Antibody substitutions against a bacterial FHA domain

The site on this bacterial FHA domain-containing protein poses a problem of mixed chemistry. Its short strands and loops set acidic side chains and exposed backbone beside a few hydrophobic groups, so an antibody must replace the water around the polar atoms while fitting the nonpolar ones.

Target sequence: MKRREETMPKLSISGDNGKNKEIPLPPQNFHIGRNEKNDLVLPDKTVSRQHARLLFNSDLHLWQIENLSTTNPVFHNDKQLVKPSLLFDQDVIEIGIYTLTFADDERLSDE

Starting antibody Fv: VH: QVQLQQSGDDLVKPGASVKLSCKASGYSFKRSYIDWIKQRPGQGLEWIGRISTRSGKTYYNEIFKGKATLTVDISSSTAYIQLSSLSSEDSAVYFCARAINRNIPPNYWGQGTSVTVSS VL: DIQMTQSPASLSASVGETVTITCRTSGDINKRLAWYQQKQGKSPQLLVYNADNLRDGVPSRFSGSGSVTQYTLKISSLQPEDFGNYYCQHYYSYPSTFGGGTKVEIK

Residues are numbered sequentially along each chain, without an antibody numbering scheme. All structures and changes in binding here are computed, not measured. Each candidate is compared with the parent sequence, the best design so far, which stays in place until a candidate improves on it.

The first candidate changes heavy-chain tyrosine 33 to lysine. In CDR-H1, Tyr33 hydrogen bonds to target Asp78 and Glu94 and packs against the latter. Predicted affinity is much lower, and no reliable pose emerges. Lysine complements the acids in charge, but probably cannot replace a rigid ring that holds its hydroxyl in position.

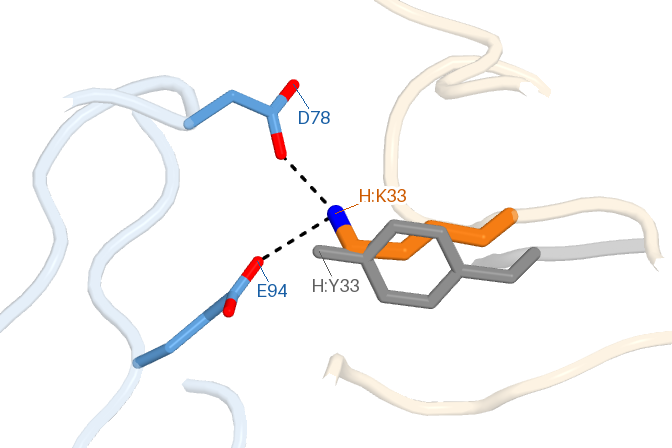
Heavy-chain tyrosine 33 to lysine beside target Asp78 and Glu94, with the old side chain gray, the new one orange and target residues blue. In every panel, a dashed line is a polar contact in that particular model; the text goes by what most predictions agree on, which may be fewer bonds.

Next is heavy-chain tyrosine 108 to asparagine, at a CDR-H3 position that rests against target Asp16. The calculation disfavors it and leaves the binding geometry uncertain. A small amide may cover this loop less well than a ring.

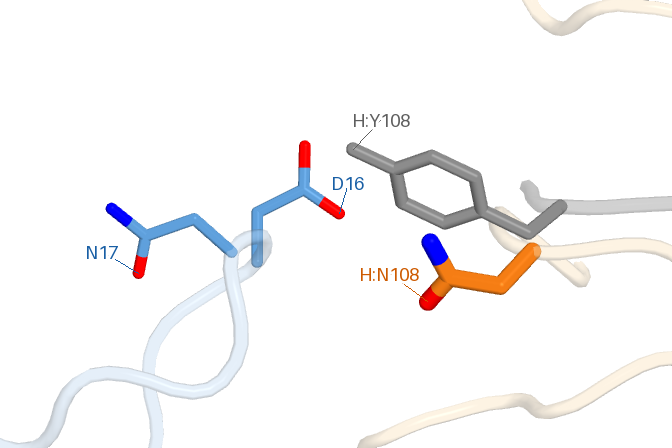
Heavy-chain tyrosine 108 to asparagine, with target Asp16 and Asn17.

Heavy-chain tyrosine 33 to alanine removes the ring and hydroxyl that meet target Asp78 and Glu94. This is strongly disfavored by the calculation, with no dependable model of the complex. Alongside the lysine result, it suggests that the position needs tyrosine's combination of shape and hydrogen bonding.

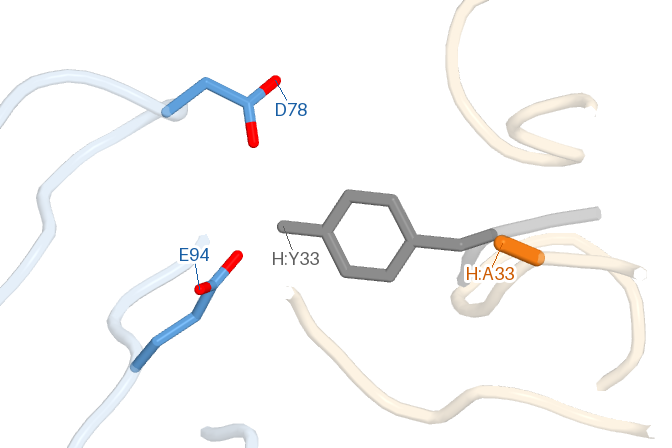
Heavy-chain tyrosine 33 to alanine, with target Asp78 and Glu94.

One CDR-H3 candidate combines heavy-chain arginine 102 to serine, isoleucine 104 to threonine and asparagine 107 to aspartate. Arg102 forms salt bridges with target Asp78 and Glu94, packs on Phe75 and Glu94, and hydrogen bonds to Glu94 through its backbone. Ile104 touches target Ile97, and Asn107 hydrogen bonds to target Asp16. Predicted affinity is far lower and the pose is unresolved. Lost salt bridges, reduced hydrophobic contact and a new acid near Asp16 could each contribute.

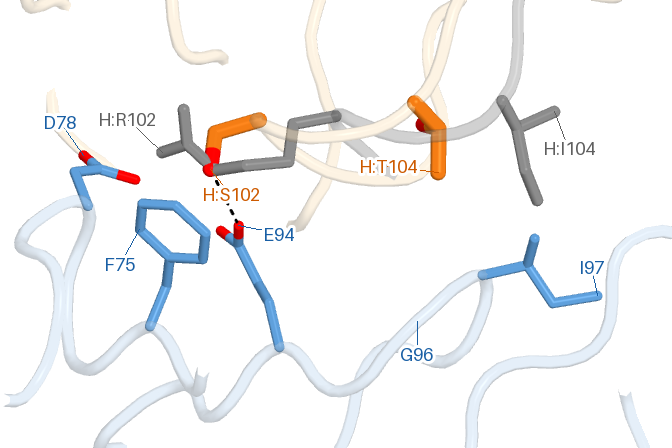
Heavy-chain arginine 102 to serine and isoleucine 104 to threonine, with target Phe75, Asp78, Glu94, Gly96 and Ile97.

In CDR-H2, heavy-chain serine 52 to glycine deletes a side chain that hydrogen bonds to target Asp78. The calculation strongly disfavors the substitution and cannot place the antibody reliably. Glycine may leave a gap beside Asp78 or loosen the loop, so the hydrogen bond need not be the explanation.

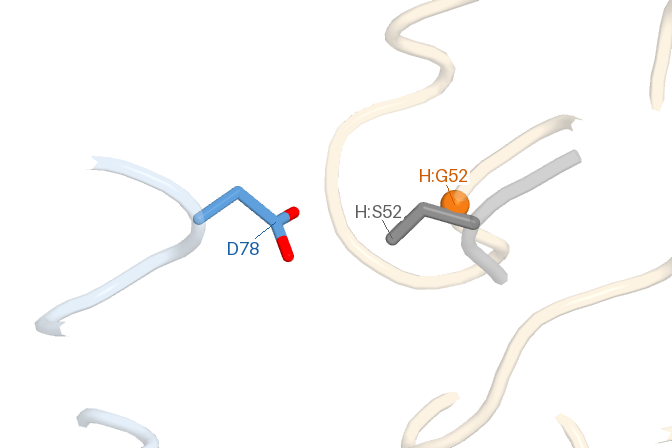
Heavy-chain serine 52 to glycine, with target Asp78.

Nearby, heavy-chain arginine 54 to tyrosine replaces a residue that hydrogen bonds to target Asn77, forms a salt bridge with Asp91 and packs on Val92. Predicted affinity is essentially unchanged, and the parent is retained. Tyr54 keeps the hydrogen bond and packs on both Asn77 and Val92, which may offset the missing salt bridge.

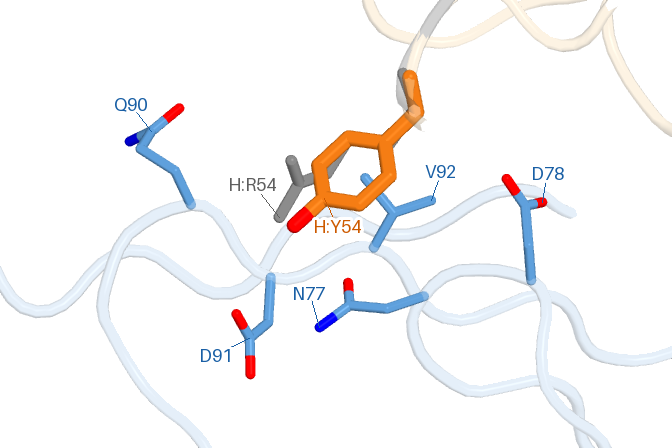
Heavy-chain arginine 54 to tyrosine, with target Asn77, Asp78, Gln90, Asp91 and Val92.

Heavy-chain arginine 31 to tyrosine makes the same exchange in CDR-H1, where the arginine hydrogen bonds to target Gln90 and Thr101 and lies against Thr101. Here predicted affinity is much lower, without a trustworthy pose. A stiff ring may be unable to reach the polar strand residues that a flexible arginine can.

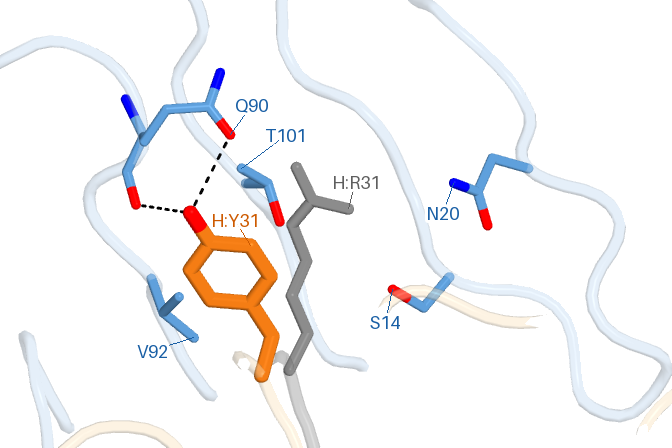
Heavy-chain arginine 31 to tyrosine, with target Ser14, Asn20, Gln90, Val92 and Thr101.

The next candidate carries heavy-chain arginine 98 to glutamine, heavy-chain tyrosine 108 to valine and light-chain aspartate 52 to phenylalanine. Arg98, in CDR-H3, pairs with the charge of target Asp16 and hydrogen bonds to its backbone, while Tyr108 packs on it. Asp52, in CDR-L2, forms a salt bridge with target Lys45. The set is disfavored by the calculation, and its contacts are uncertain. Removing the charge pairs is a plausible cost, though no substitution is isolated.

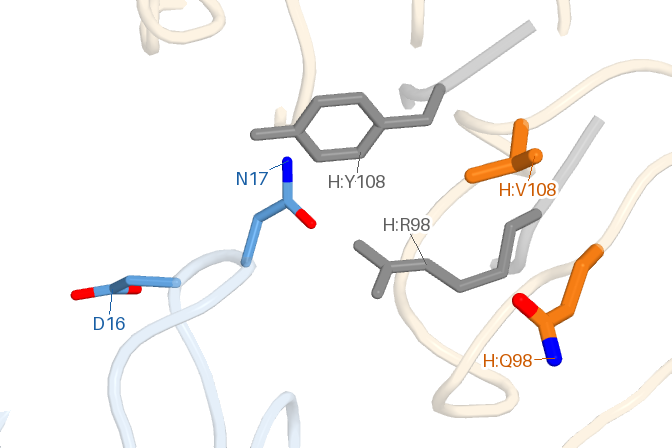
Heavy-chain arginine 98 to glutamine and tyrosine 108 to valine, with target Asp16 and Asn17.

Heavy-chain arginine 102 to serine then appears with light-chain aspartate 52 to tyrosine and light-chain asparagine 53 to aspartate. Arg102 bridges target Asp78 and Glu94, Asp52 pairs with target Lys45, and Asn53 has no consistent contact. Predicted affinity is lower, and no convincing pose is found. The relocated acid may not compensate for salt bridges removed from both chains.

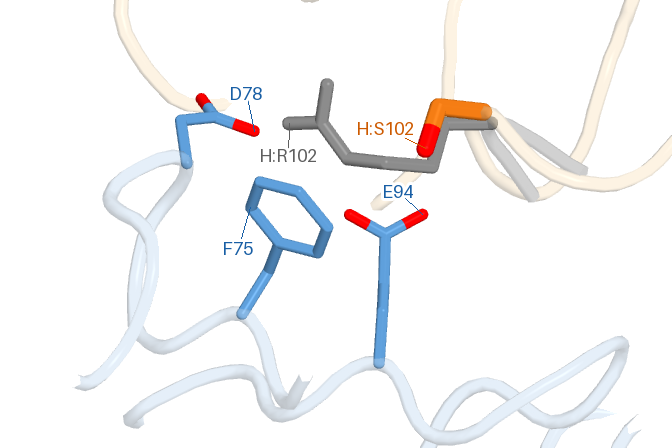
Heavy-chain arginine 102 to serine, overlaid on the parent's pose, with target Phe75, Asp78 and Glu94.

Another combination is heavy-chain serine 55 to glutamine, heavy-chain isoleucine 104 to aspartate and light-chain aspartate 52 to threonine. The original residues respectively hydrogen bond to target Asp78, pack on Ile97 and pair with Lys45. The calculation strongly disfavors this candidate and settles on no clear arrangement. A charge against hydrophobic Ile97 is a likely penalty, but crowding at Asp78 or the lost charge pair could also matter.

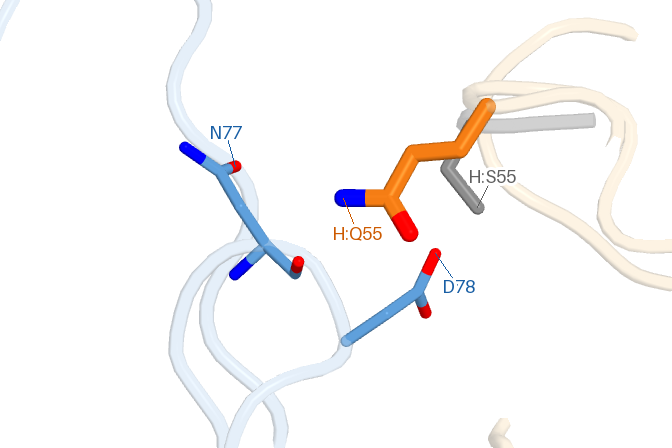
Heavy-chain serine 55 to glutamine, overlaid on the parent's pose, with target Asn77 and Asp78.

Heavy-chain arginine 54 to phenylalanine comes together with heavy-chain arginine 98 to aspartate and light-chain arginine 55 to tyrosine. Arg54 contacts target Asn77, Asp91 and Val92, Arg98 pairs with target Asp16, and light-chain Arg55 only grazes that acid. Predicted affinity is far lower, with the pose in doubt. Since position 54 tolerates a tyrosine ring, repulsion between the new Asp98 and target Asp16 is a reasonable suspect, although untested alone.

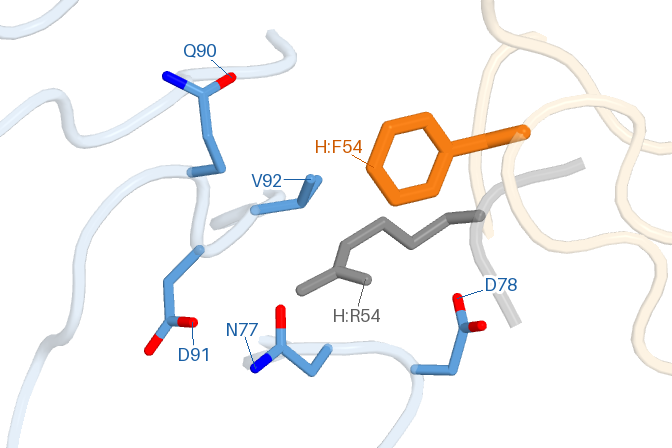
Heavy-chain arginine 54 to phenylalanine, with target Asn77, Asp78, Gln90, Asp91 and Val92.

Back in CDR-H3, a candidate joins heavy-chain arginine 98 to lysine, asparagine 101 to leucine and arginine 102 to asparagine. The arginines engage target Asp16, Asp78 and Glu94. Asn101 hydrogen bonds to target Thr99 and the backbone of Gly96 and Tyr98, and packs on Ile97. This is heavily disfavored by the calculation, which yields no reliable complex. Leucine cannot make those side-chain hydrogen bonds and position 102 loses its charge, so the cost may well be shared.

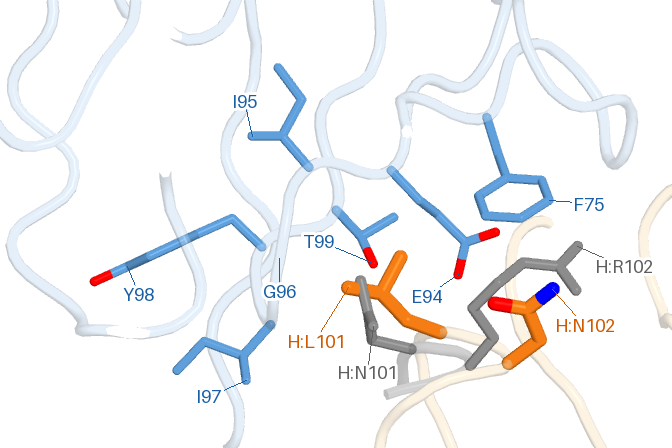
Heavy-chain asparagine 101 to leucine and arginine 102 to asparagine, overlaid on the parent's pose, with target Phe75 and Glu94 through Thr99.

In CDR-H2, heavy-chain serine 52 to valine, arginine 54 to tyrosine and glycine 56 to leucine are made together. Ser52 hydrogen bonds to target Asp78, Arg54 meets target Asn77, Asp91 and Val92, and Gly56 has no lasting contact. Predicted affinity is much higher, and this becomes the parent sequence.

Val52 now packs on target Asp78, while Tyr54 packs on Asn77, Asp78 and Val92 and hydrogen bonds to Glu94. Leu56 makes no regular contact. Elsewhere, heavy-chain Ser28 gains a hydrogen bond to target Asn20, and heavy-chain Asn101 packs on Glu94. Heavy-chain Tyr33 loses its Asp78 bond and Glu94 packing, and heavy-chain Ile100 leaves target Ser14. Closer packing around Asp78 may explain the gain and would fit the glycine result at position 52. Tyr54 alone is neutral, however, and neither other substitution is isolated, so the credit belongs to the set.

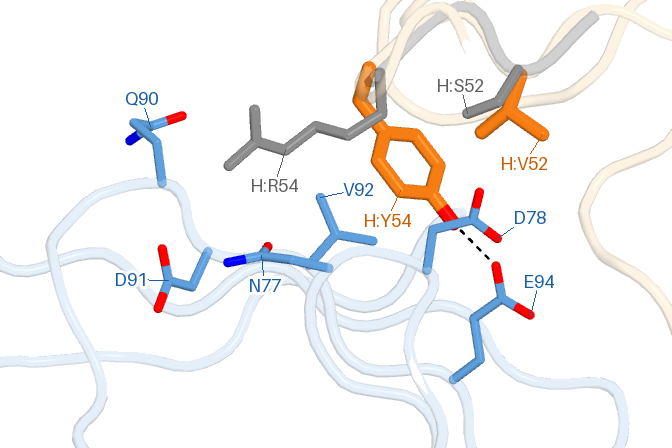
Heavy-chain arginine 54 to tyrosine and serine 52 to valine, with target Asn77, Asp78, Gln90, Asp91, Val92 and Glu94.

Heavy-chain isoleucine 104 to leucine moves a branch in the side chain that touches target Ile97. The calculation favors it, and it joins the parent sequence. Leu104 still packs on Ile97. Heavy-chain Arg31 trades target Gln90 and Val92 for a hydrogen bond to Ser12, and heavy-chain Asn101 turns its Glu94 packing into a hydrogen bond. Light-chain Lys31 comes near the like charge of target Lys45. Leucine may let the loop seat better, but the contacts do not clearly explain the gain.

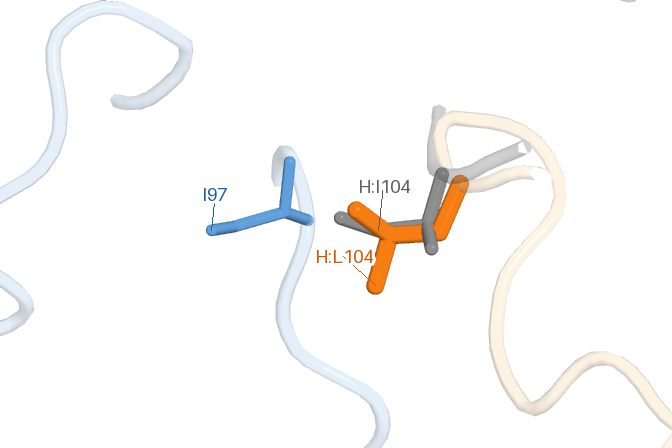
Heavy-chain isoleucine 104 to leucine, with target Ile97.

On this parent, heavy-chain arginine 102 to serine is tested alone, at the residue that lies on target Phe75 and bridges Asp78 and Glu94. Predicted affinity is far lower, and no pose is well supported. Serine has neither the reach nor the charge, which probably contributes to the earlier results with this substitution too.

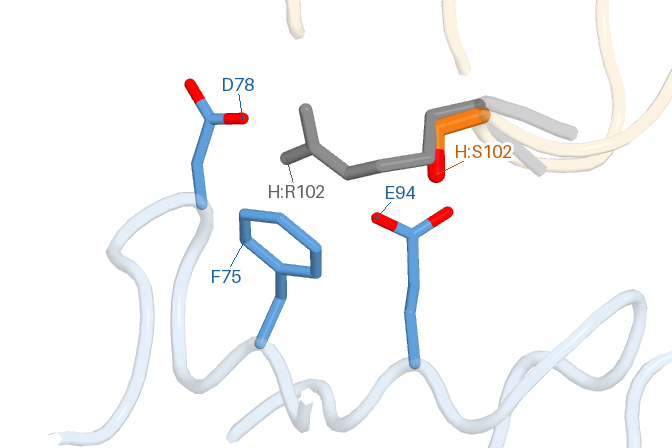
Heavy-chain arginine 102 to serine, overlaid on the parent's pose, with target Phe75, Asp78 and Glu94.

Heavy-chain tyrosine 27 to leucine alters a CDR-H1 residue that only brushes target Gly18. The calculation strongly disfavors it and leaves the pose undetermined. So slight a contact does not explain the result; the ring may instead support the loop's shape.

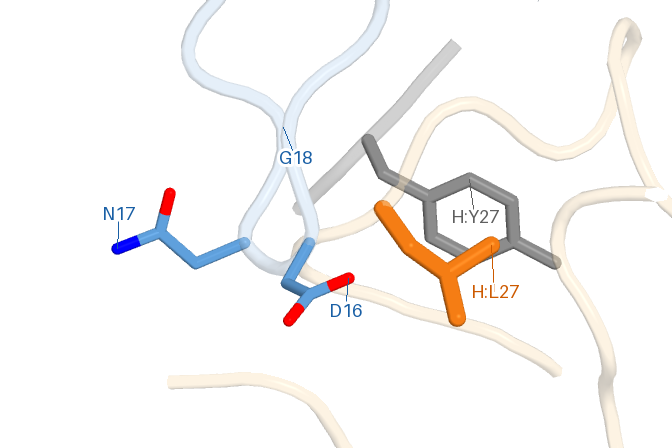
Heavy-chain tyrosine 27 to leucine, with target Asp16, Asn17 and Gly18.

The best design carries heavy-chain Val52, Tyr54, Leu56 and Leu104. Its predicted affinity is much higher than that of the starting antibody, and its interface is modelled with confidence.

Final sequence: VH: QVQLQQSGDDLVKPGASVKLSCKASGYSFKRSYIDWIKQRPGQGLEWIGRIVTYSLKTYYNEIFKGKATLTVDISSSTAYIQLSSLSSEDSAVYFCARAINRNLPPNYWGQGTSVTVSS VL: DIQMTQSPASLSASVGETVTITCRTSGDINKRLAWYQQKQGKSPQLLVYNADNLRDGVPSRFSGSGSVTQYTLKISSLQPEDFGNYYCQHYYSYPSTFGGGTKVEIK

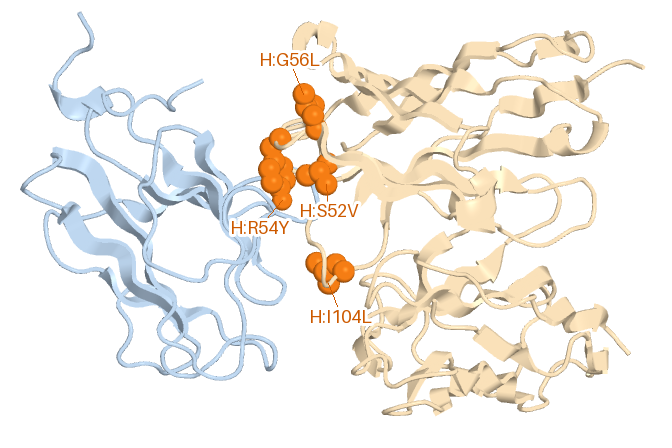
The final complex, with the target pale blue, the antibody pale orange and side chains that differ from the start as orange spheres.

For this target, the predictions favor a heavy chain that meets Asp78 and Glu94 with a long cation at position 102, a tyrosine at 33 and close packing from CDR-H2, supplied here by Val52 and Tyr54 in a set with Leu56. They also favor heavy-chain Arg31 against the polar strands and a hydrophobic residue at 104 against target Ile97, with leucine preferred to isoleucine. Heavy-chain Arg98 and Asn107 at target Asp16, and Asn101 along the target backbone, look worth keeping, although they are changed only in combinations. The calculations argue against shortening heavy-chain Arg102, putting glycine at 52 or removing the rings at 27, 33 and 108, and more tentatively against placing acids beside target Asp16 or Ile97.